# Refining a minibinder against a Dyella DUF2239 protein

The target is a DUF2239 family protein from Dyella, or possibly one domain of it. Its binding site is a mostly helical surface of aromatic and charged residues, approached here by a 69-residue minibinder.

Target sequence: MPSPTHQPPPSARGRNIHLFDRHWAWLDAQPISAQATLRRLVERASRDADGHYRKAAAKEDCYFYMRDAGGDRPQFEEAARALFADDRPRLRLCIASWPDDVRARIEAMLGAA

Starting binder: SEPQQEYLAQTLRDYEESIEALRAEGSEEALAEADELARYLAAFYYKYWDQLSEELREIAKRLVERFAR

Predicted starting complex, target first:
Amino acid sequence: MPSPTHQPPPSARGRNIHLFDRHWAWLDAQPISAQATLRRLVERASRDADGHYRKAAAKEDCYFYMRDAGGDRPQFEEAARALFADDRPRLRLCIASWPDDVRARIEAMLGAA
Amino acid sequence: SEPQQEYLAQTLRDYEESIEALRAEGSEEALAEADELARYLAAFYYKYWDQLSEELREIAKRLVERFAR
Repeated sequence: MPSPTHQPPPSARGRNIHLFDRHWAWLDAQPISAQATLRRLVERASRDADGHYRKAAAKEDCYFYMRDAGGDRPQFEEAARALFADDRPRLRLCIASWPDDVRARIEAMLGAA
Repeated sequence: SEPQQEYLAQTLRDYEESIEALRAEGSEEALAEADELARYLAAFYYKYWDQLSEELREIAKRLVERFAR
């Protein structure tokens, strides 16, 4: 019985990640290994030089907060659409009837301008 | 555009197929991943609302109601 078989490359210590089959097919078609492709893509994205991913993440975090705190409230669907459209005036109208603390939290998560 | 609608439709199918497969697998880890995908599907629906055709909006709404609730 082999215990650790031999010292595999460090990549053998990775985590399982599930992607859509279509995305695996794309990775496998690249001129370098899927692992190397992912390392390059993640390195480039994680630099986030213009803050694009941070801003998008804050918006998604806000959506999930709204869903948990207000998903059954009036106008939730339109509020979610307004959020992703960056339409702050429409968002404020949609959540006007929501509790003050929830509204204040939403504003804080979007950076309160 | 029709190529954009094709990509959006394909993404909805990917969510549906992946969530169904994970639920059929049924392990604790697979069910947790299915729940996470369902939350992302709901976010996708609202994020891309303006780009989704009327047909795709109805498809996405049914999937969100089925999986995310």

At the outset, binder helix 1 lies against target Phe20, using Asp14, Tyr15 and Ser18, and against target Arg22, using Gln10 and Asp14. On binder helix 2, Glu33 hydrogen-bonds to target His18, Arg39 and Tyr40 rest on target Phe64, and Ala43 meets target Tyr63. Further along, binder Tyr46 sits among target Tyr63, Phe76, Glu77, Ala80 and Phe84, binder Lys47 pairs with target Glu60, and binder Trp49 leans on target Arg81.

Nothing here is measured in a laboratory: all structures and outcomes are computational predictions. Each variant adds mutations to the incumbent, the best design so far, and is compared with it. Mutations always refer to the binder and carry forward only if their variant becomes the incumbent.

## 1. T11Y, K47A, A68V

Together, T11Y, K47A and A68V are predicted to be severely damaging. Binder Tyr11 gains contact with target Phe20, Arg22 and His23, but Ala47 cannot keep the salt bridge to target Glu60. Binder position 68 also trades a backbone hydrogen bond to target Arg67 for simple packing. The lost polar interactions may outweigh the added contact.

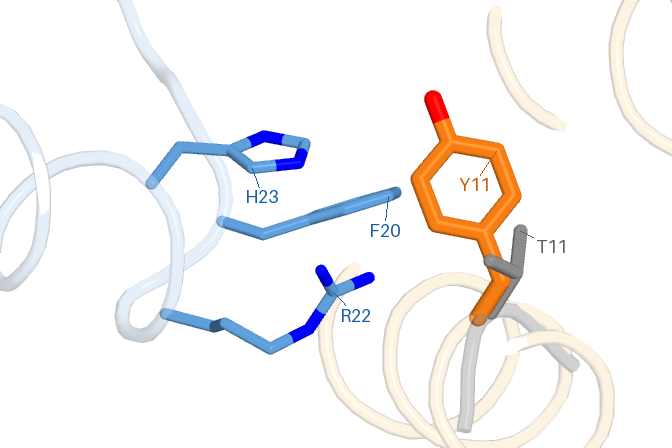
T11Y beside target Phe20, Arg22 and His23, with the old side chain gray, the new one orange and target residues blue. These views use one predicted model apiece and draw its polar contacts as dashes; only those that persist from model to model count as bonds in the text.

## 2. E33D, A43R, A68V

The variant carrying E33D, A43R and A68V is predicted to be damaging. Binder Asp33 still holds target His18, and Arg43 reaches beyond target Tyr63 to Phe64, Phe84 and a salt bridge with Glu60. Placing a charge among those rings may be costly, although binder Val68 again lacks the hydrogen bond to target Arg67.

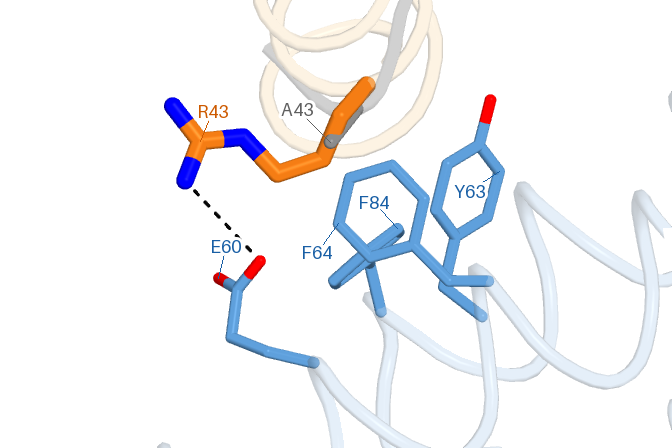
A43R among target Glu60, Tyr63, Phe64 and Phe84.

## 3. Y15F, Y46D, D50K

Combining Y15F, Y46D and D50K is predicted to be highly damaging. The binder can no longer be placed reliably, so its new contacts are unknown. A reasonable suspect is Y46D, which replaces a ring nestled among the target's aromatics with a short carboxylate that prefers water.

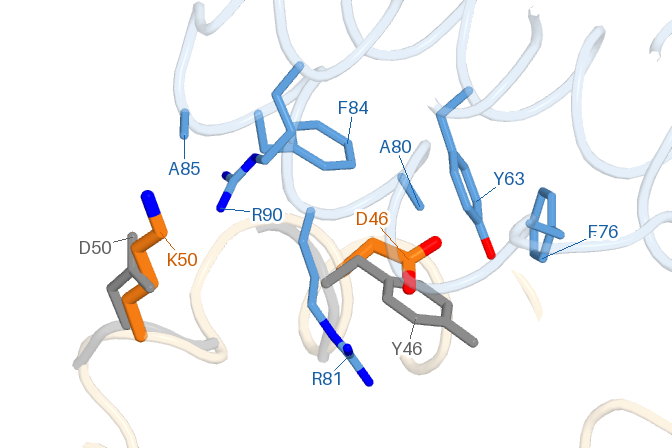
Y46D and D50K, overlaid on the incumbent's pose, near target Tyr63, Phe76, Phe84 and Ala85.

## 4. Q10E, A43V, Y45H

Q10E, A43V and Y45H are predicted to be tolerated, leaving the incumbent in place. Binder Glu10 adds a salt bridge to target Arg22, and Val43 extends to target Glu60, Phe64 and Phe84. Binder His45 loses a faint contact with target Arg81, while Tyr46 exchanges target Phe76 for Arg81 and a hydrogen bond to Glu77. Extra contacts need not bring a net gain.

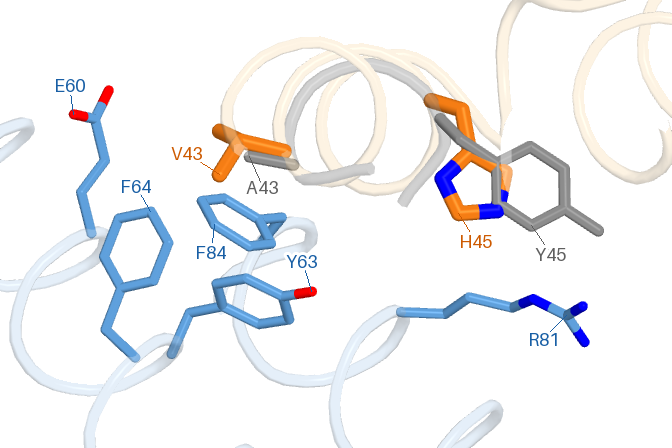
A43V and Y45H with target Glu60, Tyr63, Phe64, Arg81 and Phe84.

## 5. Y15L, A42V, D50T

The predicted effect of Y15L, A42V and D50T is damaging. Binder Leu15 stays on target Phe20, and Val42 now presses against target Tyr63 and Phe64. Neighbors adjust: binder Arg39 and Ala43 gain contacts, but Tyr40 leaves target Phe64 and Glu33 stops packing against target His18. The branched valine may alter how helix 2 sits.

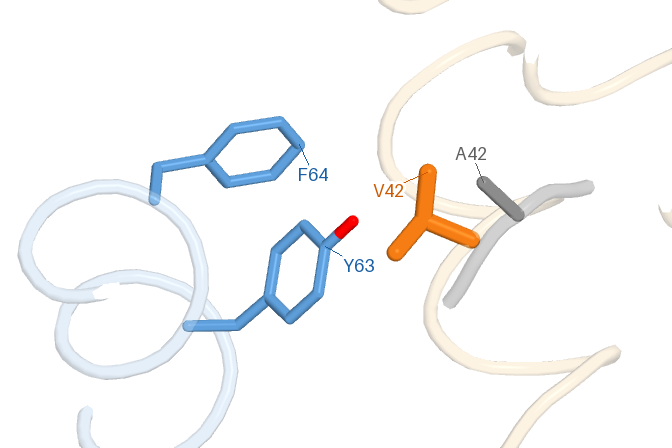
A42V next to target Tyr63 and Phe64.

## 6. Y15W, L22Y, R69Q

Introducing Y15W, L22Y and R69Q is predicted to be damaging. Despite its larger ring, binder Trp15 only grazes target Phe20. Binder Tyr22 gains a hydrogen bond to target His18, but binder Glu33 loses its own, and Gln10 leaves target Arg22. The new interaction seems merely to replace an existing one.

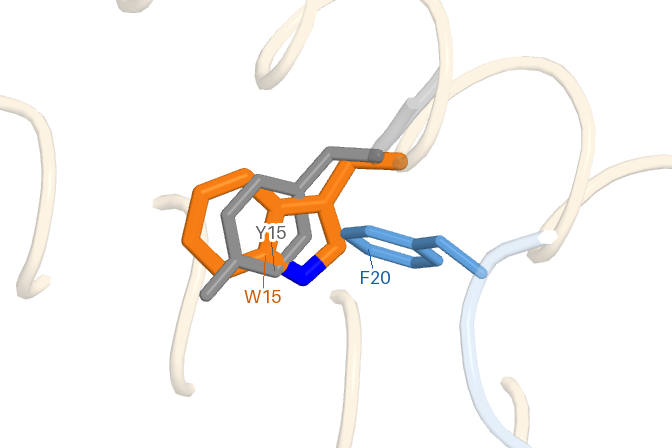
Y15W beside target Phe20.

## 7. E33D, R39V, K47E

As a set, E33D, R39V and K47E are predicted to be severely damaging. Binder Asp33 keeps the hydrogen bond to target His18, but Val39 gives up the salt bridge to target Asp68. Binder Glu47 now faces target Glu60 with a like charge. Removing two attractions and adding a repulsion plausibly explains the drop.

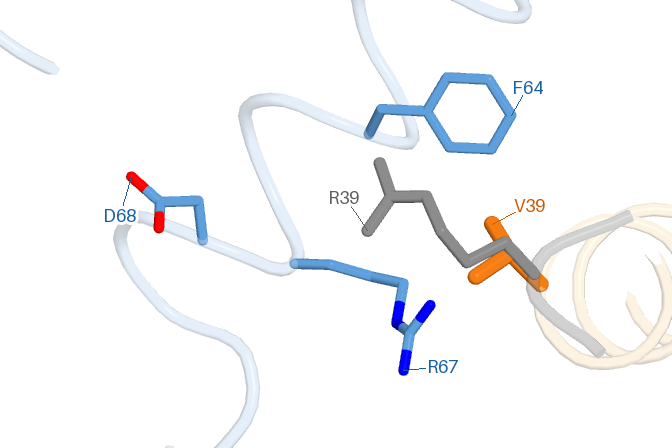
R39V with target Phe64, Arg67 and Asp68.

## 8. D14T, E33Y, A42P

D14T, E33Y and A42P are predicted to be damaging. The binder shifts, with Thr14 losing target Phe20 and Arg22, and Tyr33 losing target His18. Proline lacks the backbone amide hydrogen that a helix relies on, so binder Pro42 may distort helix 2 and contribute to the movement.

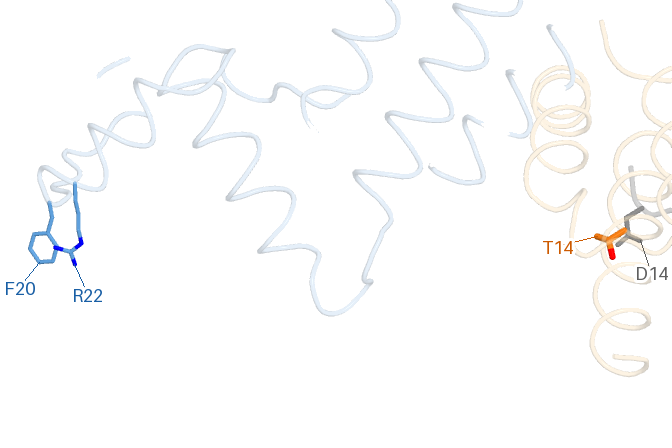
D14T near target Phe20 and Arg22.

## 9. Q10D, Y40L, W49Y

This variant, with Q10D, Y40L and W49Y, is predicted to be tolerated and does not replace the incumbent. Binder Asp10 remains against target Arg22, while Leu40 only brushes target Phe64. Binder Tyr49 rests on target Arg81 as tryptophan does, suggesting that a smaller aromatic is enough there.

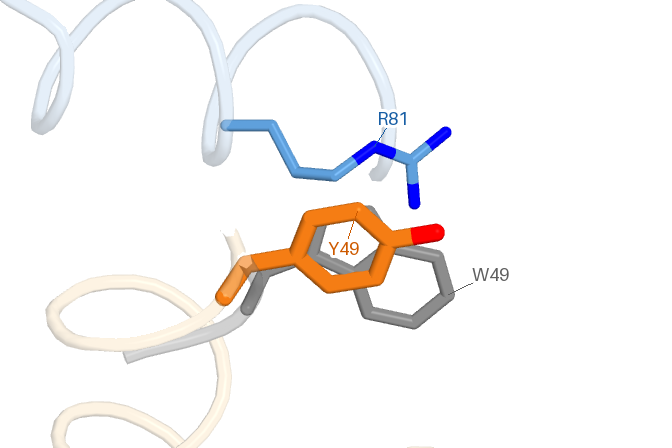
W49Y beside target Arg81.

## 10. D14L, Y46M, K47V

A severely damaging effect is predicted for D14L, Y46M and K47V. No dependable binding arrangement emerges. In the incumbent, these positions supply salt bridges to target Arg22 and Glu60 and the ring that meets target Tyr63 and Phe84. Hydrophobic side chains alone apparently cannot replace that combination.

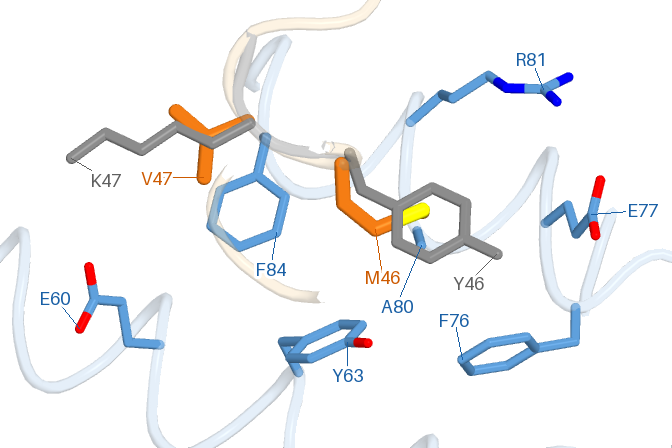
Y46M and K47V, overlaid on the incumbent's pose, near target Glu60, Tyr63, Phe76 and Phe84.

## 11. D14E, R39F, W49D

D14E, R39F and W49D are predicted to be highly damaging. The binder's placement is again too uncertain to read contacts from. Chemically, R39F removes the charge paired with target Asp68, and W49D removes the flat surface against target Arg81. Either could contribute, as could the longer acid at binder position 14.

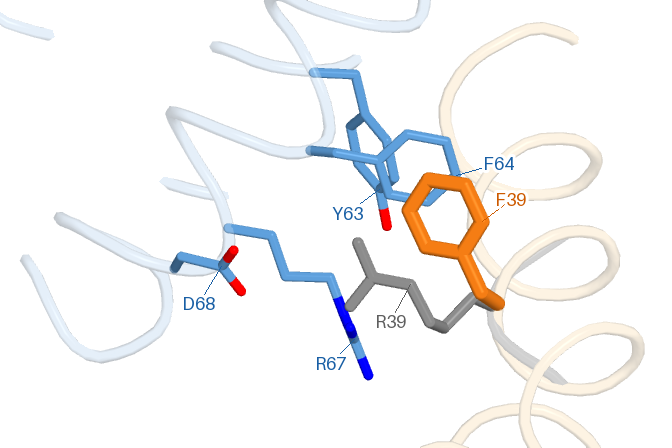
R39F, overlaid on the incumbent's pose, with target Tyr63, Phe64, Arg67 and Asp68.

## 12. P3D, A43M, W49Y

Together, P3D, A43M and W49Y are predicted to be advantageous, and this variant becomes the incumbent. Where binder Ala43 touches only target Tyr63, Met43 also reaches target Glu60, Phe64 and Phe84. Binder Asp3 makes no lasting contact, Tyr49 keeps target Arg81, and Tyr46 slips off target Phe76. Flexible, uncharged methionine is a plausible source of the gain because it can mold itself to aromatic rings, but no variant tests it alone.

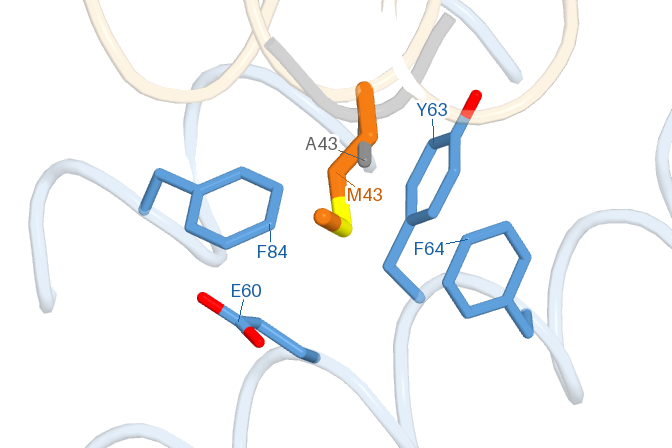
A43M among target Glu60, Tyr63, Phe64 and Phe84.

## 13. S18D, Y46L, K47I

On the new incumbent, S18D, Y46L and K47I are predicted to be severely damaging. Binder Asp18 gains a salt bridge to target Arg22, and Leu46 retains the tyrosine's neighbors. Binder Ile47 still touches target Phe84 but cannot pair with Glu60. That lost charge pair may matter, and leucine may fit the same neighbors less well than a ring.

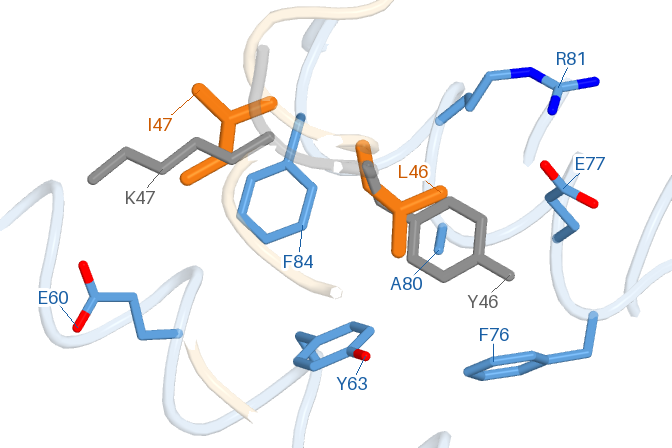
Y46L and K47I near target Glu60, Tyr63, Glu77, Ala80 and Phe84.

## 14. R39I, Y46L, D50K

R39I, Y46L and D50K are predicted to be damaging. Binder Ile39 settles against target Phe64 and Arg67, but Leu46 loses target Phe84. The setback is smaller than in the previous variant, which shares Y46L. This fits a benefit from keeping binder Lys47, although the other mutations differ too.

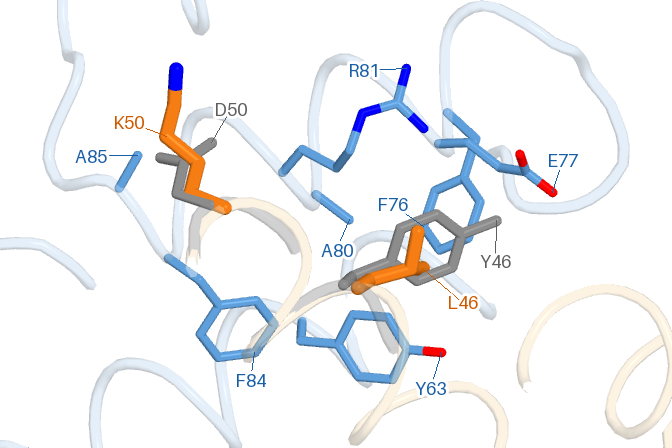
Y46L and D50K near target Tyr63, Glu77, Ala80, Phe84 and Ala85.

## 15. Q10S, D14G, A68W

The combination of Q10S, D14G and A68W is predicted to be tolerated, so the incumbent stays. Binder Ser10 and Gly14 largely release target Arg22 and Phe20, salt bridge included. Gains elsewhere may compensate: binder Trp68 lies against target Arg67 in place of a backbone hydrogen bond, Arg39 pairs with target Asp68, and Tyr46 regains target Phe76.

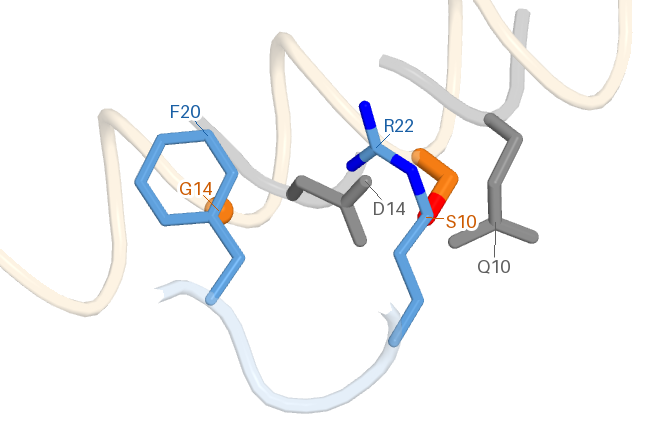
D14G and Q10S beside target Phe20 and Arg22.

## 16. Q10Y, T11A, D14F

For Q10Y, T11A and D14F, the predicted effect is highly damaging. All three positions lose hold of target Arg22, including the incumbent's Thr11 hydrogen bond and Asp14 salt bridge. Binder Phe14 and Tyr15 also fail to pack against target Phe20. Since small residues at binder positions 10 and 14 are tolerated, bulky rings may keep helix 1 from seating, though T11A could share the blame.

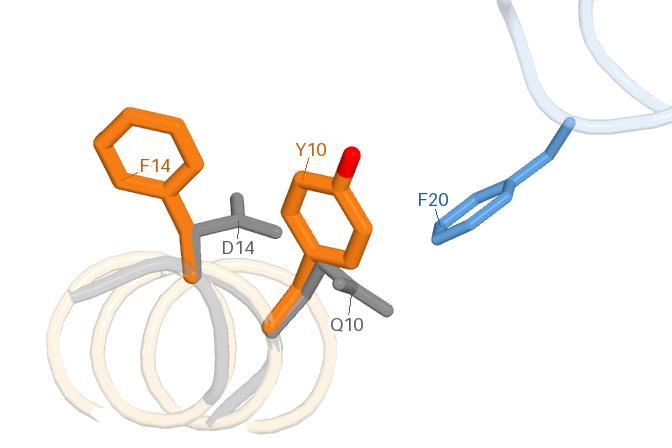
D14F and Q10Y near target Phe20, with the incumbent overlaid on the variant's pose.

## 17. D14E, M43E, Y45F

Introducing D14E, M43E and Y45F is predicted to be severely damaging. Binder Glu14 preserves the aspartate's contacts, and Phe45 loses only a glancing one. Binder Glu43 touches the same residues as methionine, but brings a negative charge beside target Glu60 and its aromatic neighbors. Repulsion and the cost of shedding water are likely explanations.

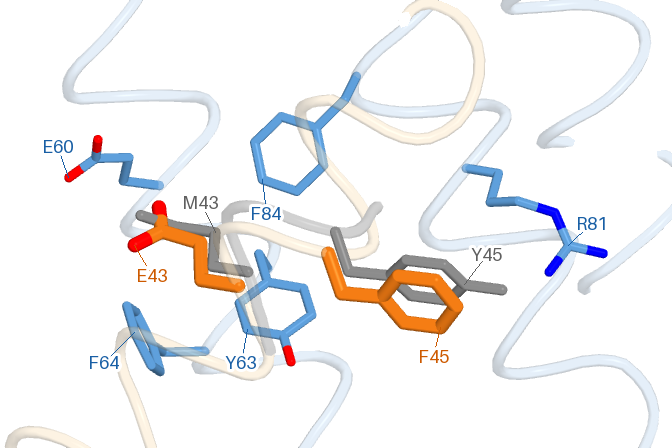
M43E and Y45F with target Glu60, Tyr63, Phe64, Arg81 and Phe84.

## 18. Y7E, Q10A, A42E

Y7E, Q10A and A42E are predicted to be advantageous, and all carry forward. Binder Glu7 turns a marginal contact with target Arg22 into a salt bridge, while binder Ala10 still touches that arginine. Binder Glu42 pairs with target Arg67 and hydrogen-bonds to target Tyr63, and binder Tyr46 recovers target Phe76. Both new acids meet complementary charges, which probably helps, though their contributions cannot be separated.

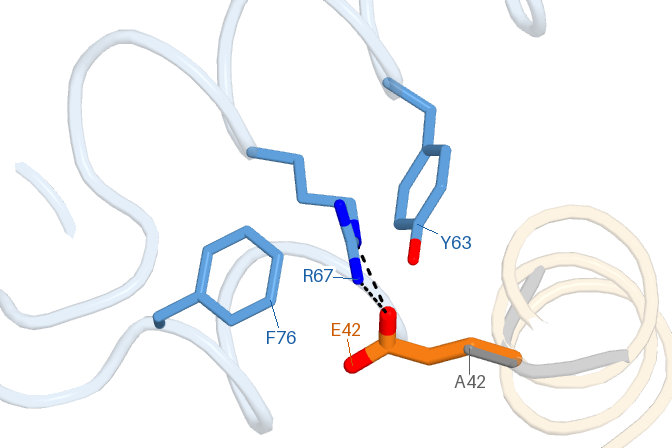
A42E with target Tyr63, Arg67 and Phe76.

## What this target wants from a binder

Variant 18 is the best design overall. It carries P3D, Y7E, Q10A, A42E, A43M and W49Y, has a confidently modelled interface, and is predicted to be far better than the start.

Final binder: SEDQQEELAATLRDYEESIEALRAEGSEEALAEADELARYLEMFYYKYYDQLSEELREIAKRLVERFAR

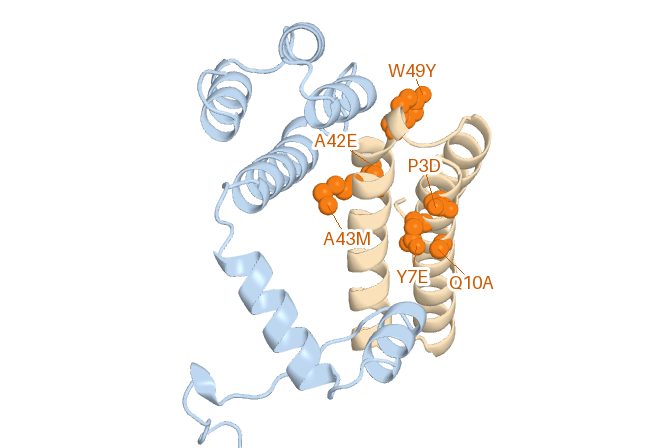
The final complex, with the target pale blue, the binder pale orange and side chains that differ from the start as orange spheres.

Because mutations always come in groups, preferences at single positions remain inferences. On binder helix 2, the predictions favor flexible, nonpolar Met43 and aromatic Tyr46 against the target patch formed by Tyr63, Phe64, Phe76 and Phe84, with tyrosine or tryptophan at binder position 49 against target Arg81.

Around that core, they favor complementary charges: binder Lys47 with target Glu60, binder Glu42 with target Arg67, and binder Glu7 and Asp14 with target Arg22, although Asp14 is dispensable in one variant. They also favor keeping binder Tyr15 on target Phe20, Glu33 on target His18 and Arg39 near target Arg67 and Asp68.

The predictions argue against a charge at binder position 43, bulky rings at both 10 and 14, and proline within helix 2. Above all, they favor retaining binder Tyr46 and Lys47: every variant that replaces either is predicted to be damaging, and severely so whenever the lysine goes.